The target is a DNA-binding transcriptional regulator from Lachnospira with an XRE-family helix-turn-helix domain. The site is a largely helical surface with an adjoining loop, where charged side chains flank a small, less polar patch.

Target sequence: MNQQIGKRIKQLRTEKDLSREDLALKIGISTAQLYRIETKGANFSTETLIELCKYFNVDSNYILDGVITDYFIKNKIKDIINDWI

Starting antibody Fv: VH: DVQLQESGPSLVKPSQTLSLTCSVTGDSIRDGLWSWIRKFPGNRLEYMGYVLSPTSITYNPSLKSRISITRDTSKNQYYLDLNSVTTEDTATYYCANDIVEYWGQGTLVTVSA VL: DIVLTQSPATLSVTPGNSVSLSCRASQSVSSDLHWYQQKSHESPRLLIKYASRLESGIPSRFSGSGSGTDFTLSINSVETEDFGMYFCQQDHNDNYTFGGGTKLEIK

Predicted starting complex, target first:
Amino acid sequence: MNQQIGKRIKQLRTEKDLSREDLALKIGISTAQLYRIETKGANFSTETLIELCKYFNVDSNYILDGVITDYFIKNKIKDIINDWI
Amino acid sequence: DVQLQESGPSLVKPSQTLSLTCSVTGDSIRDGLWSWIRKFPGNRLEYMGYVLSPTSITYNPSLKSRISITRDTSKNQYYLDLNSVTTEDTATYYCANDIVEYWGQGTLVTVSA
Amino acid sequence: DIVLTQSPATLSVTPGNSVSLSCRASQSVSSDLHWYQQKSHESPRLLIKYASRLESGIPSRFSGSGSGTDFTLSINSVETEDFGMYFCQQDHNDNYTFGGGTKLEIK
């Protein structure tokens, strides 16, 4: 379960070509903690979840359960359009 | 399977620098968190620090003035340097990965005149 | 520093009986607490990660519980191979600490 959460976070980060150092700074955790979240299934706070959702413009259902919602699709389309411009 | 092996001197004199090498096989150290841990006589464990990347290194505050942890990804090795040792640094030194899934066998280092 | 206090220091048990080992943190570590076994002349071995997740290859007689400051490692029906030292460790912050250990010995 937690390993799948970490994989989705890593995918979101690498899709934006961010280093762990860059993302960790933006969401307010250490690089080591982000490494553990992504690769070792480490737990993280509700605050960290909120910051991830804000930064990647996704809902918690995607991060926690991998559920593809209308909100997720809408924001993904926005990201694709913005990258083309 | 990942394997870690410590190497270095077993006897060091006070005021000298203790230098140890950890050789890692079975995976690249480039994308991992690599630690040094020591066990004192009397079974007390102390986490010494880790290296994750050239810009992501953390040391135990009690050791910060005398410790250095570095890595060489081309050799798949990482290193411990502990300066100005005293007899209180006598311990078994372990290398390990994060959430310490894999431990080295440990190497006893005695600090004695 | 987050201090981990393990109790008891020594626990004597007859094989077949069940035991519980305690680890108390000086401040909350959420569920960022791990349990290790170390037998004589061996390196430590990870048993339980994140308070309650059994590591692959570890017998199901081992279990962990707790969160925040109070954690327990339980061994149902202790076997002779289980005797040795047990340590808790936290990685809630970058200054990782270990407990002082509990020695599990034959009664």

Every structure and binding effect described here was inferred by computation, and none was observed experimentally. Numbering is sequential along each chain. Binder residues carry a VH or VL label, and unlabelled residues belong to the target.

In the starting design, VH Leu33, VH Tyr50 and VH Leu52 covered the patch formed by Thr31, Ala32 and Tyr35. Around it, VH Asp31 paired with Arg20, VH Ser53 with Glu21, and VH Glu101 with Lys40, while VH Asp98 and VL Tyr96 met Arg36. VL Tyr50 and VL Arg53 lay along the Gly41–Asn43 loop. This Fv began as the working design, the best so far, against which each mutant was compared.

The mutant VH S53K + VH I99W + VL Y50H was less likely to bind, by the model. VH Ser53 had hydrogen-bonded to Glu21, VH Ile99 had brushed Lys40, and VL Tyr50 had rested on Gly41 and Ala42. The mutant could not be placed reliably, so its contacts were unknown and no single substitution could be blamed.

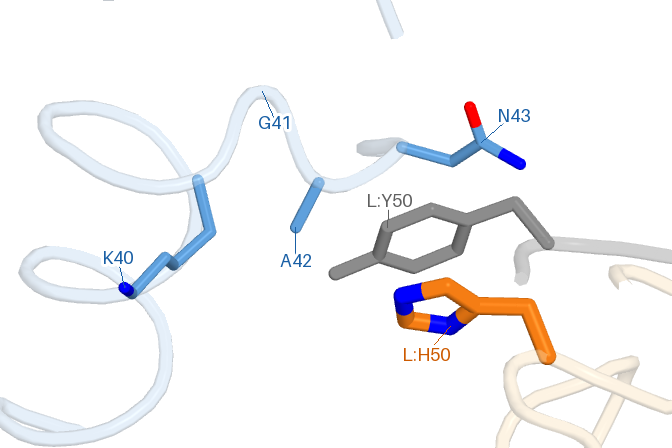
VL Y50H near Lys40, Gly41, Ala42 and Asn43, with the old side chain gray, the new one orange and target residues blue. In every panel, a dashed line is a polar contact in that particular model; the text goes by what most predictions agree on, which may be fewer bonds.

With VH D31L + VH L33R + VH S56N, predicted binding became less likely, and no dependable pose emerged. Leucine could not reproduce the salt bridge from VH Asp31 to Arg20, and arginine put a charge where VH Leu33 had covered Ala32 and Tyr35. Either could have been costly. VH Ser56 had only grazed Thr31.

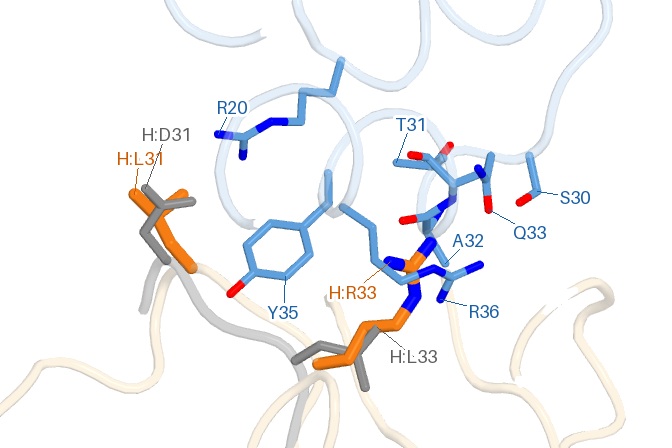
VH D31L + VH L33R overlaid on the earlier pose, near Arg20, Ala32 and Tyr35.

The model rated VH L52F + VH T55N + VL Y96Q less likely to bind and left its placement uncertain. These substitutions enlarged the CDR-H2 leucine lying against Thr31 and Tyr35, altered a threonine just within reach of Glu21, and removed the tyrosine hydrogen-bonded to Arg36.

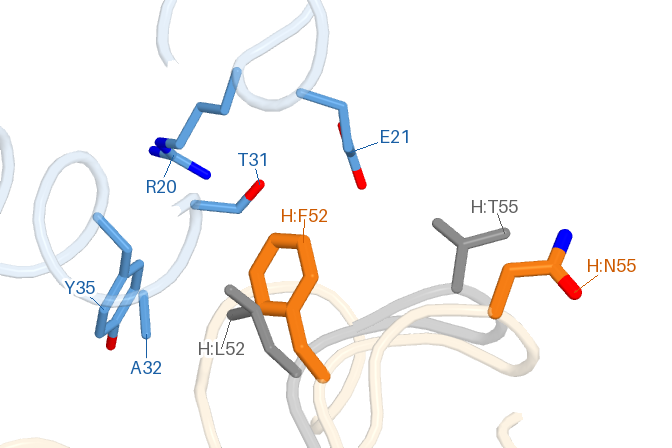
VH L52F + VH T55N superimposed on the earlier pose, beside Glu21, Thr31 and Tyr35.

VH G32L + VH L33E + VL R53S lowered the computed likelihood of binding, with no trustworthy structure. Bulk replaced a glycine next to Tyr35, and a charge replaced the leucine over the nonpolar patch. Serine was also probably too short to stand in for VL Arg53, which had touched Asn2 and hydrogen-bonded to Asn43 and the Gly41 backbone.

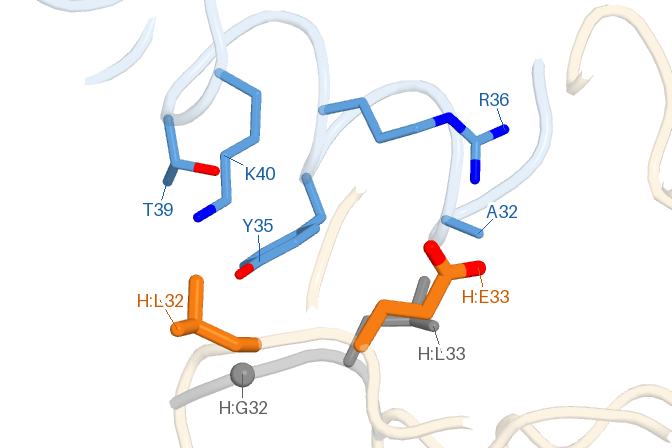
VH G32L + VH L33E on the earlier pose, near Ala32, Tyr35 and Arg36.

For VH S56Y + VH E101W + VL D94Y, the prediction was a lower chance of binding. Aromatic rings replaced the serine near Thr31, the glutamate paired with Lys40, and an aspartate skimming Ser30, Ala32 and Arg36. Crowding or lost negative charge may have mattered, but the pose was too uncertain to tell.

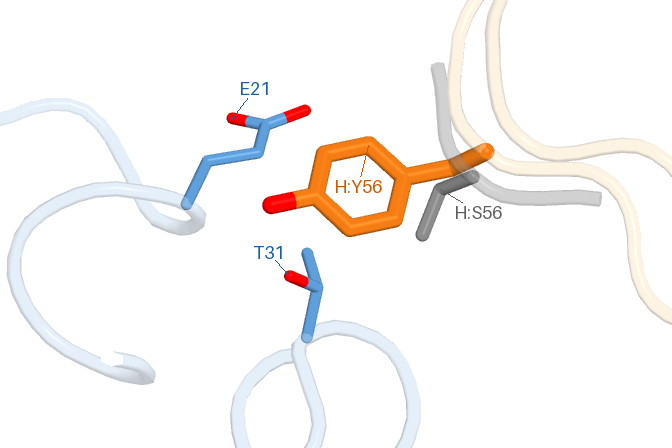
VH S56Y overlaid on the earlier pose, beside Glu21 and Thr31.

VH V100I + VL D91V was about as likely to bind as the working design, by the model. Neither residue at VH position 100 steadily touched the target. VL Asp91 had grazed Gln33 and Arg36, whereas valine grazed only Arg36, and VH Asp98 gained contact with Tyr35. The charge at VL position 91 thus seemed dispensable.

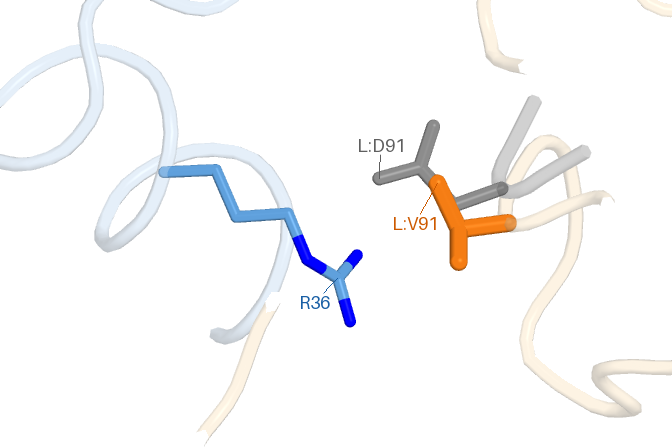
VL D91V next to Arg36.

On its own, VH L52F was predicted to be less likely to bind. No reliable pose remained, suggesting that the fit against Thr31 and Tyr35 depended on leucine's shape. Phenylalanine is also hydrophobic, but its ring is larger and more rigid. This substitution might have sufficed to explain the earlier triple mutant containing it.

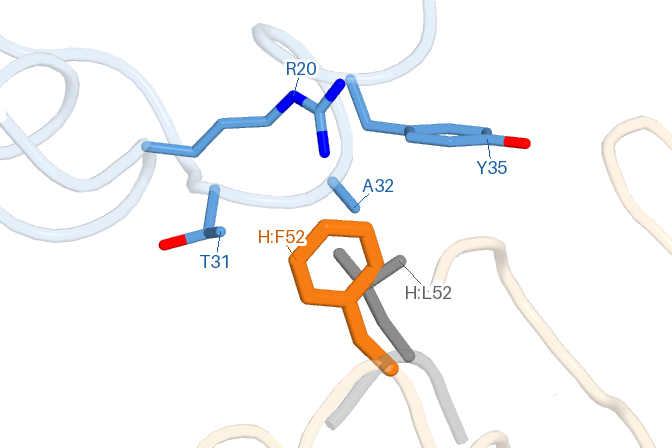
VH L52F among Arg20, Thr31, Ala32 and Tyr35.

VH S53T made binding less likely in the model, which could not settle on a pose. Threonine kept a hydroxyl like the one serine had offered Glu21, so its extra methyl group may have crowded the site or turned that hydroxyl away.

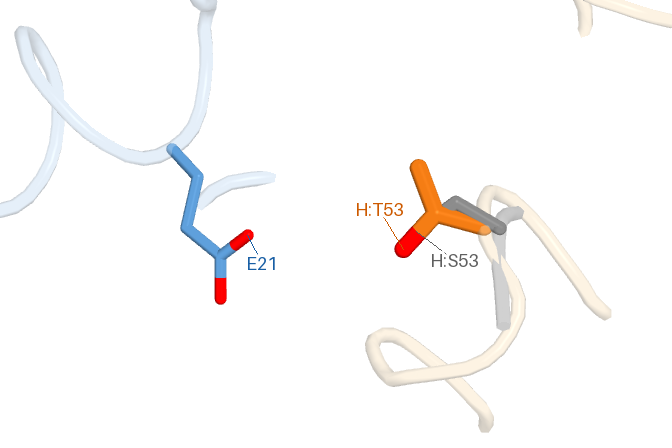
VH S53T beside Glu21.

The computed chance of binding fell with VH S56D. Serine had made only a glancing contact with Thr31, yet the mutant had no dependable placement. A carboxylate here might have been repelled by nearby Glu21, or been costly to strip of water.

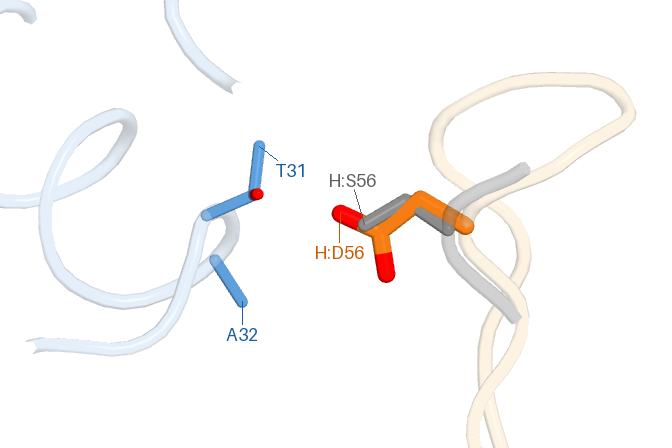
VH S56D superimposed on the earlier pose, near Thr31 and Ala32.

VH E101L + VL Y96F left the predicted likelihood of binding essentially unchanged. The pose shifted, with VH Leu101 losing steady contact and VL Phe96 resting on Ala32. The salt bridges to Lys40 and Arg20 disappeared, along with the tyrosine's hydrogen bond to Arg36 and some packing by VH Leu33 and VH Tyr50. In apparent compensation, VH Ile99 settled against Arg36, and backbone hydrogen bonds linked VH Gly32 to Tyr35 and VL Asp91 to Ser30. The mutant was not kept.

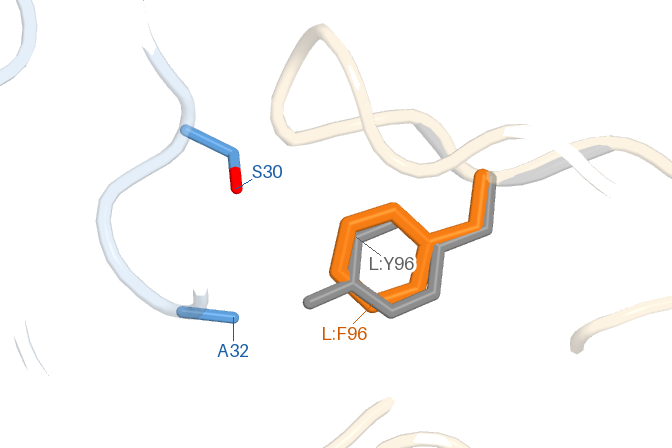
VL Y96F near Ser30 and Ala32, with the old binder overlaid on the new pose.

By the model, VH D31Y + VL R53Y was less likely to bind, and its position was unresolved. Tyrosine could not form the salt bridge to Arg20, and was probably a poor substitute for arginine's flexible reach and hydrogen-bond donors at Gly41 and Asn43.

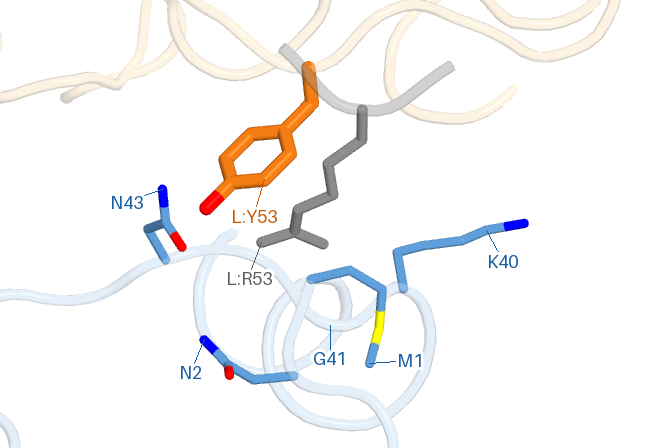
VL R53Y near Asn2, Gly41 and Asn43.

VH S56L + VL S31T came out less likely to bind in the prediction, without a credible pose. The serines had only lightly touched Thr31 and Asn43, respectively, so the old contacts did little to explain the result.

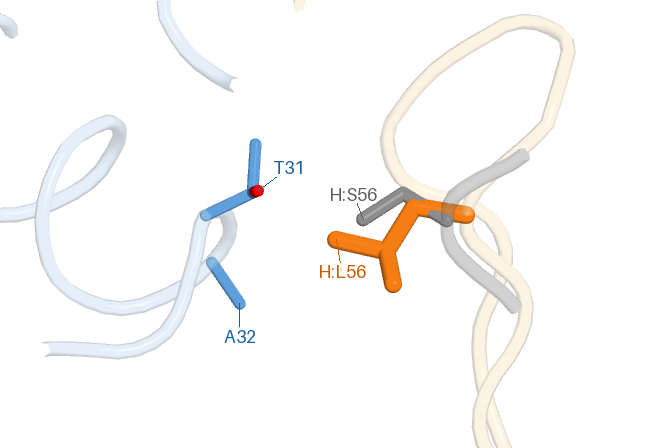
VH S56L on the earlier pose, beside Thr31 and Ala32.

Combining VH Y50F + VH L52N + VH S53G reduced the modelled chance of binding and left the complex ill-defined. Within CDR-H2, the ring on Ala32 lost its hydroxyl, the leucine on Thr31 and Tyr35 gave way to a polar residue, and the side chain bonded to Glu21 vanished. Their effects could not be separated.

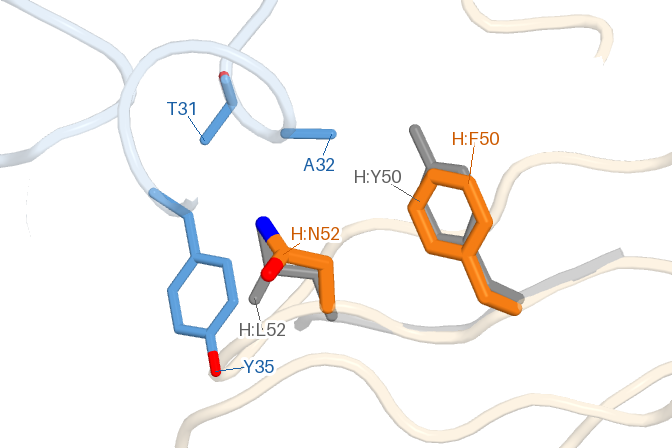
VH Y50F + VH L52N overlaid on the earlier pose, near Thr31, Ala32 and Tyr35.

VH S53R + VH I99T + VL S31K was less likely to bind, according to the model, and could not be positioned with confidence. Arginine might in principle pair with Glu21, but it is far longer than serine, and Arg20 lay nearby. The other substitutions altered slight contacts with Lys40 and Asn43.

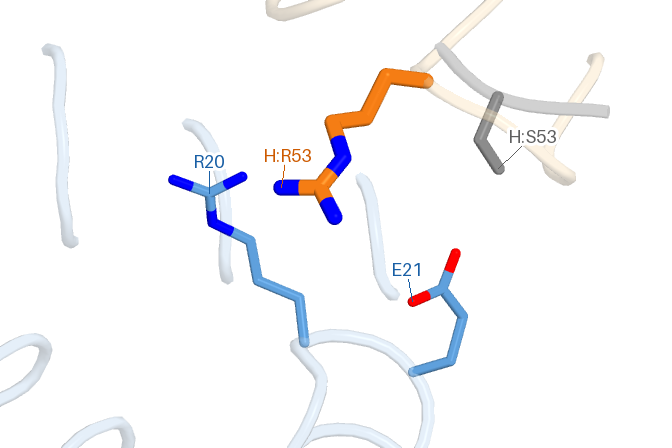
VH S53R superimposed on the earlier pose, beside Arg20 and Glu21.

The mutant VH S56T + VL D91I was more likely to bind, by the model, and became the working design. Where serine had grazed Thr31, VH Thr56 pressed against it and hydrogen-bonded to Glu21. VL Ile91 lay against Arg36, whose long side chain offers a nonpolar surface as well as a charge, and VH Asp98 gained contact with Tyr35. Both substitutions plausibly helped. Threonine's pairing of a hydroxyl with a small methyl group may explain why it fitted where the asparagine, tyrosine, aspartate and leucine mutants had struggled.

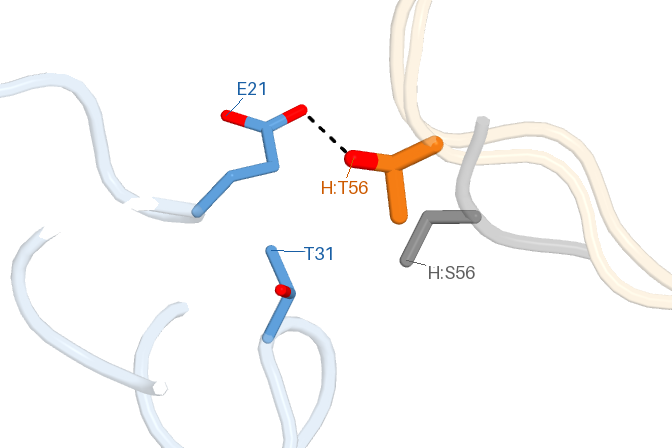
VH S56T beside Glu21 and Thr31.

Adding VH Y50F + VH I99L + VH V100P raised the predicted likelihood of binding, and all three were carried forward. VH Tyr50 had by then been only skimming Ala32, and phenylalanine sat more fully against it. VH Leu99 brushed Arg36 as isoleucine had, and VH Pro100 made no steady contact, though it may have stiffened CDR-H3. VH Asp98 gained a salt bridge to Lys40. The credit could not be divided, but VH Y50F was evidently tolerated with VH Leu52 and VH Ser53 intact.

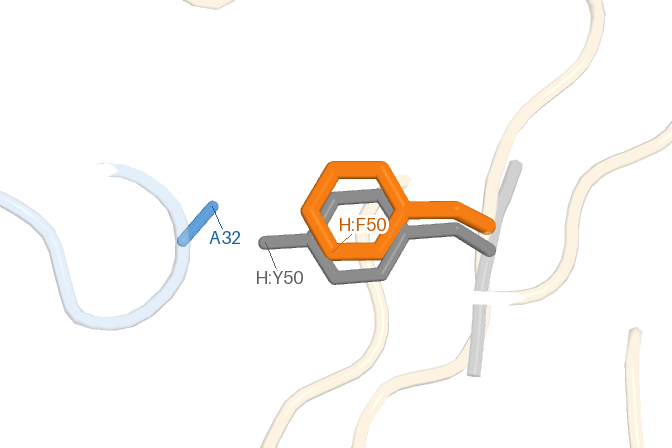
VH Y50F next to Ala32.

With VL Y96M, the model judged binding more likely, and this mutant became the working design. Tyrosine had both hydrogen-bonded to Arg36 and leaned on it, while methionine scarcely reached it. The gains appeared in CDR-H3 instead: VH Leu99 and VH Glu101 closed against Lys40, and VH Asp98 exchanged its salt bridge with that lysine for a backbone hydrogen bond. The slimmer, flexible methionine may have let that loop settle.

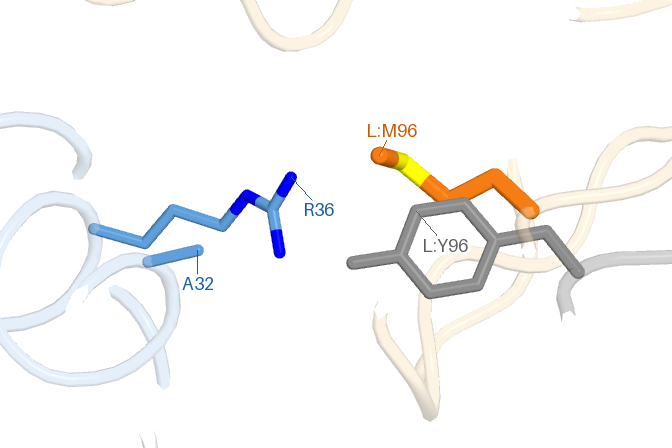
VL Y96M near Ala32 and Arg36.

VH T56S + VH L99G + VL M96Y was far less likely to bind, by the model, and was not kept. VH Ser56 only grazed Glu21 and Thr31, and VH Gly99 lost the packing on Lys40. VL Tyr96 regained its hold on Arg36, and VL Asp94 formed a salt bridge there. However, VH Asp98 lost its salt bridge to Arg36 and its backbone hydrogen bond to Lys40, and VL Ile91 lost its packing on Arg36. The new polar contacts apparently could not offset these losses.

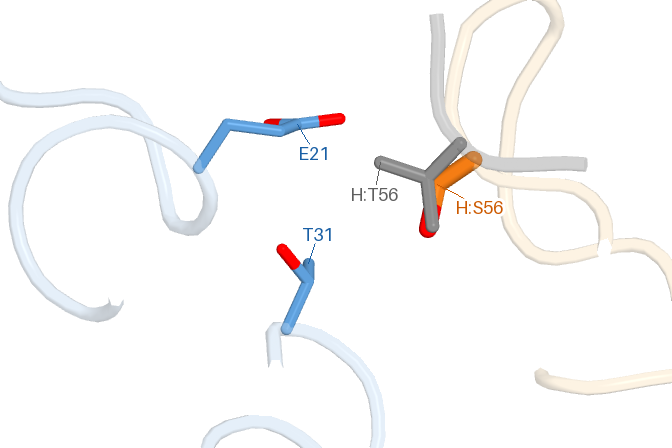
VH T56S beside Glu21 and Thr31.

The best design therefore carried VH Y50F + VH S56T + VH I99L + VH V100P + VL D91I + VL Y96M. It was predicted to be far more likely to bind than the starting Fv, although its interface was modelled with only moderate confidence.

Final sequence: VH: DVQLQESGPSLVKPSQTLSLTCSVTGDSIRDGLWSWIRKFPGNRLEYMGFVLSPTTITYNPSLKSRISITRDTSKNQYYLDLNSVTTEDTATYYCANDLPEYWGQGTLVTVSA VL: DIVLTQSPATLSVTPGNSVSLSCRASQSVSSDLHWYQQKSHESPRLLIKYASRLESGIPSRFSGSGSGTDFTLSINSVETEDFGMYFCQQIHNDNMTFGGGTKLEIK

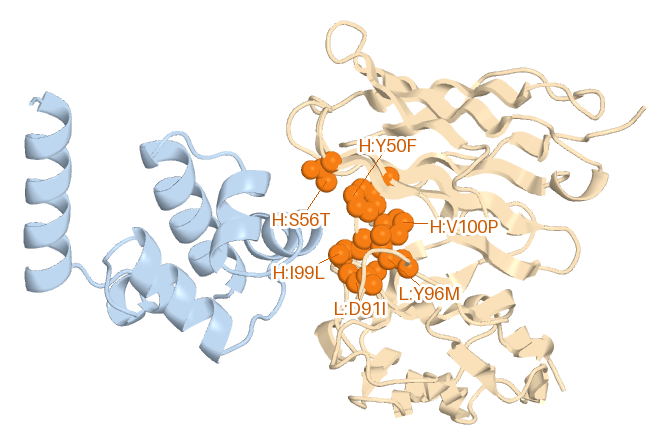
The whole final complex, with the target pale blue, the binder pale orange and side chains that differ from the start as orange spheres.

For this target, the predictions favored closely fitting nonpolar side chains over Thr31, Ala32 and Tyr35, supplied by VH Leu33, VH Phe50 and VH Leu52. At Glu21 they favored small hydroxyl-bearing residues: VH Ser53, VH Thr55 and VH Thr56. Arg36 and Lys40 were best served by a mixture of charge and packing, with VH Asp98 and VH Glu101 making salt bridges, VL Ile91 and VH Leu99 lying alongside, and methionine preferred to tyrosine at VL position 96. At the edges, the best design retained VH Asp31 against Lys10 and Arg20, and VL Tyr50 and VL Arg53 along the Gly41–Asn43 loop.

The clearest things to avoid, each predicted from a lone substitution, were phenylalanine at VH position 52, threonine at VH position 53 and aspartate at VH position 56. Charge at VH position 33, bulk at VH position 56, and replacing VH Asp31 or VL Arg53 also looked unfavorable, though that evidence came only from combined substitutions.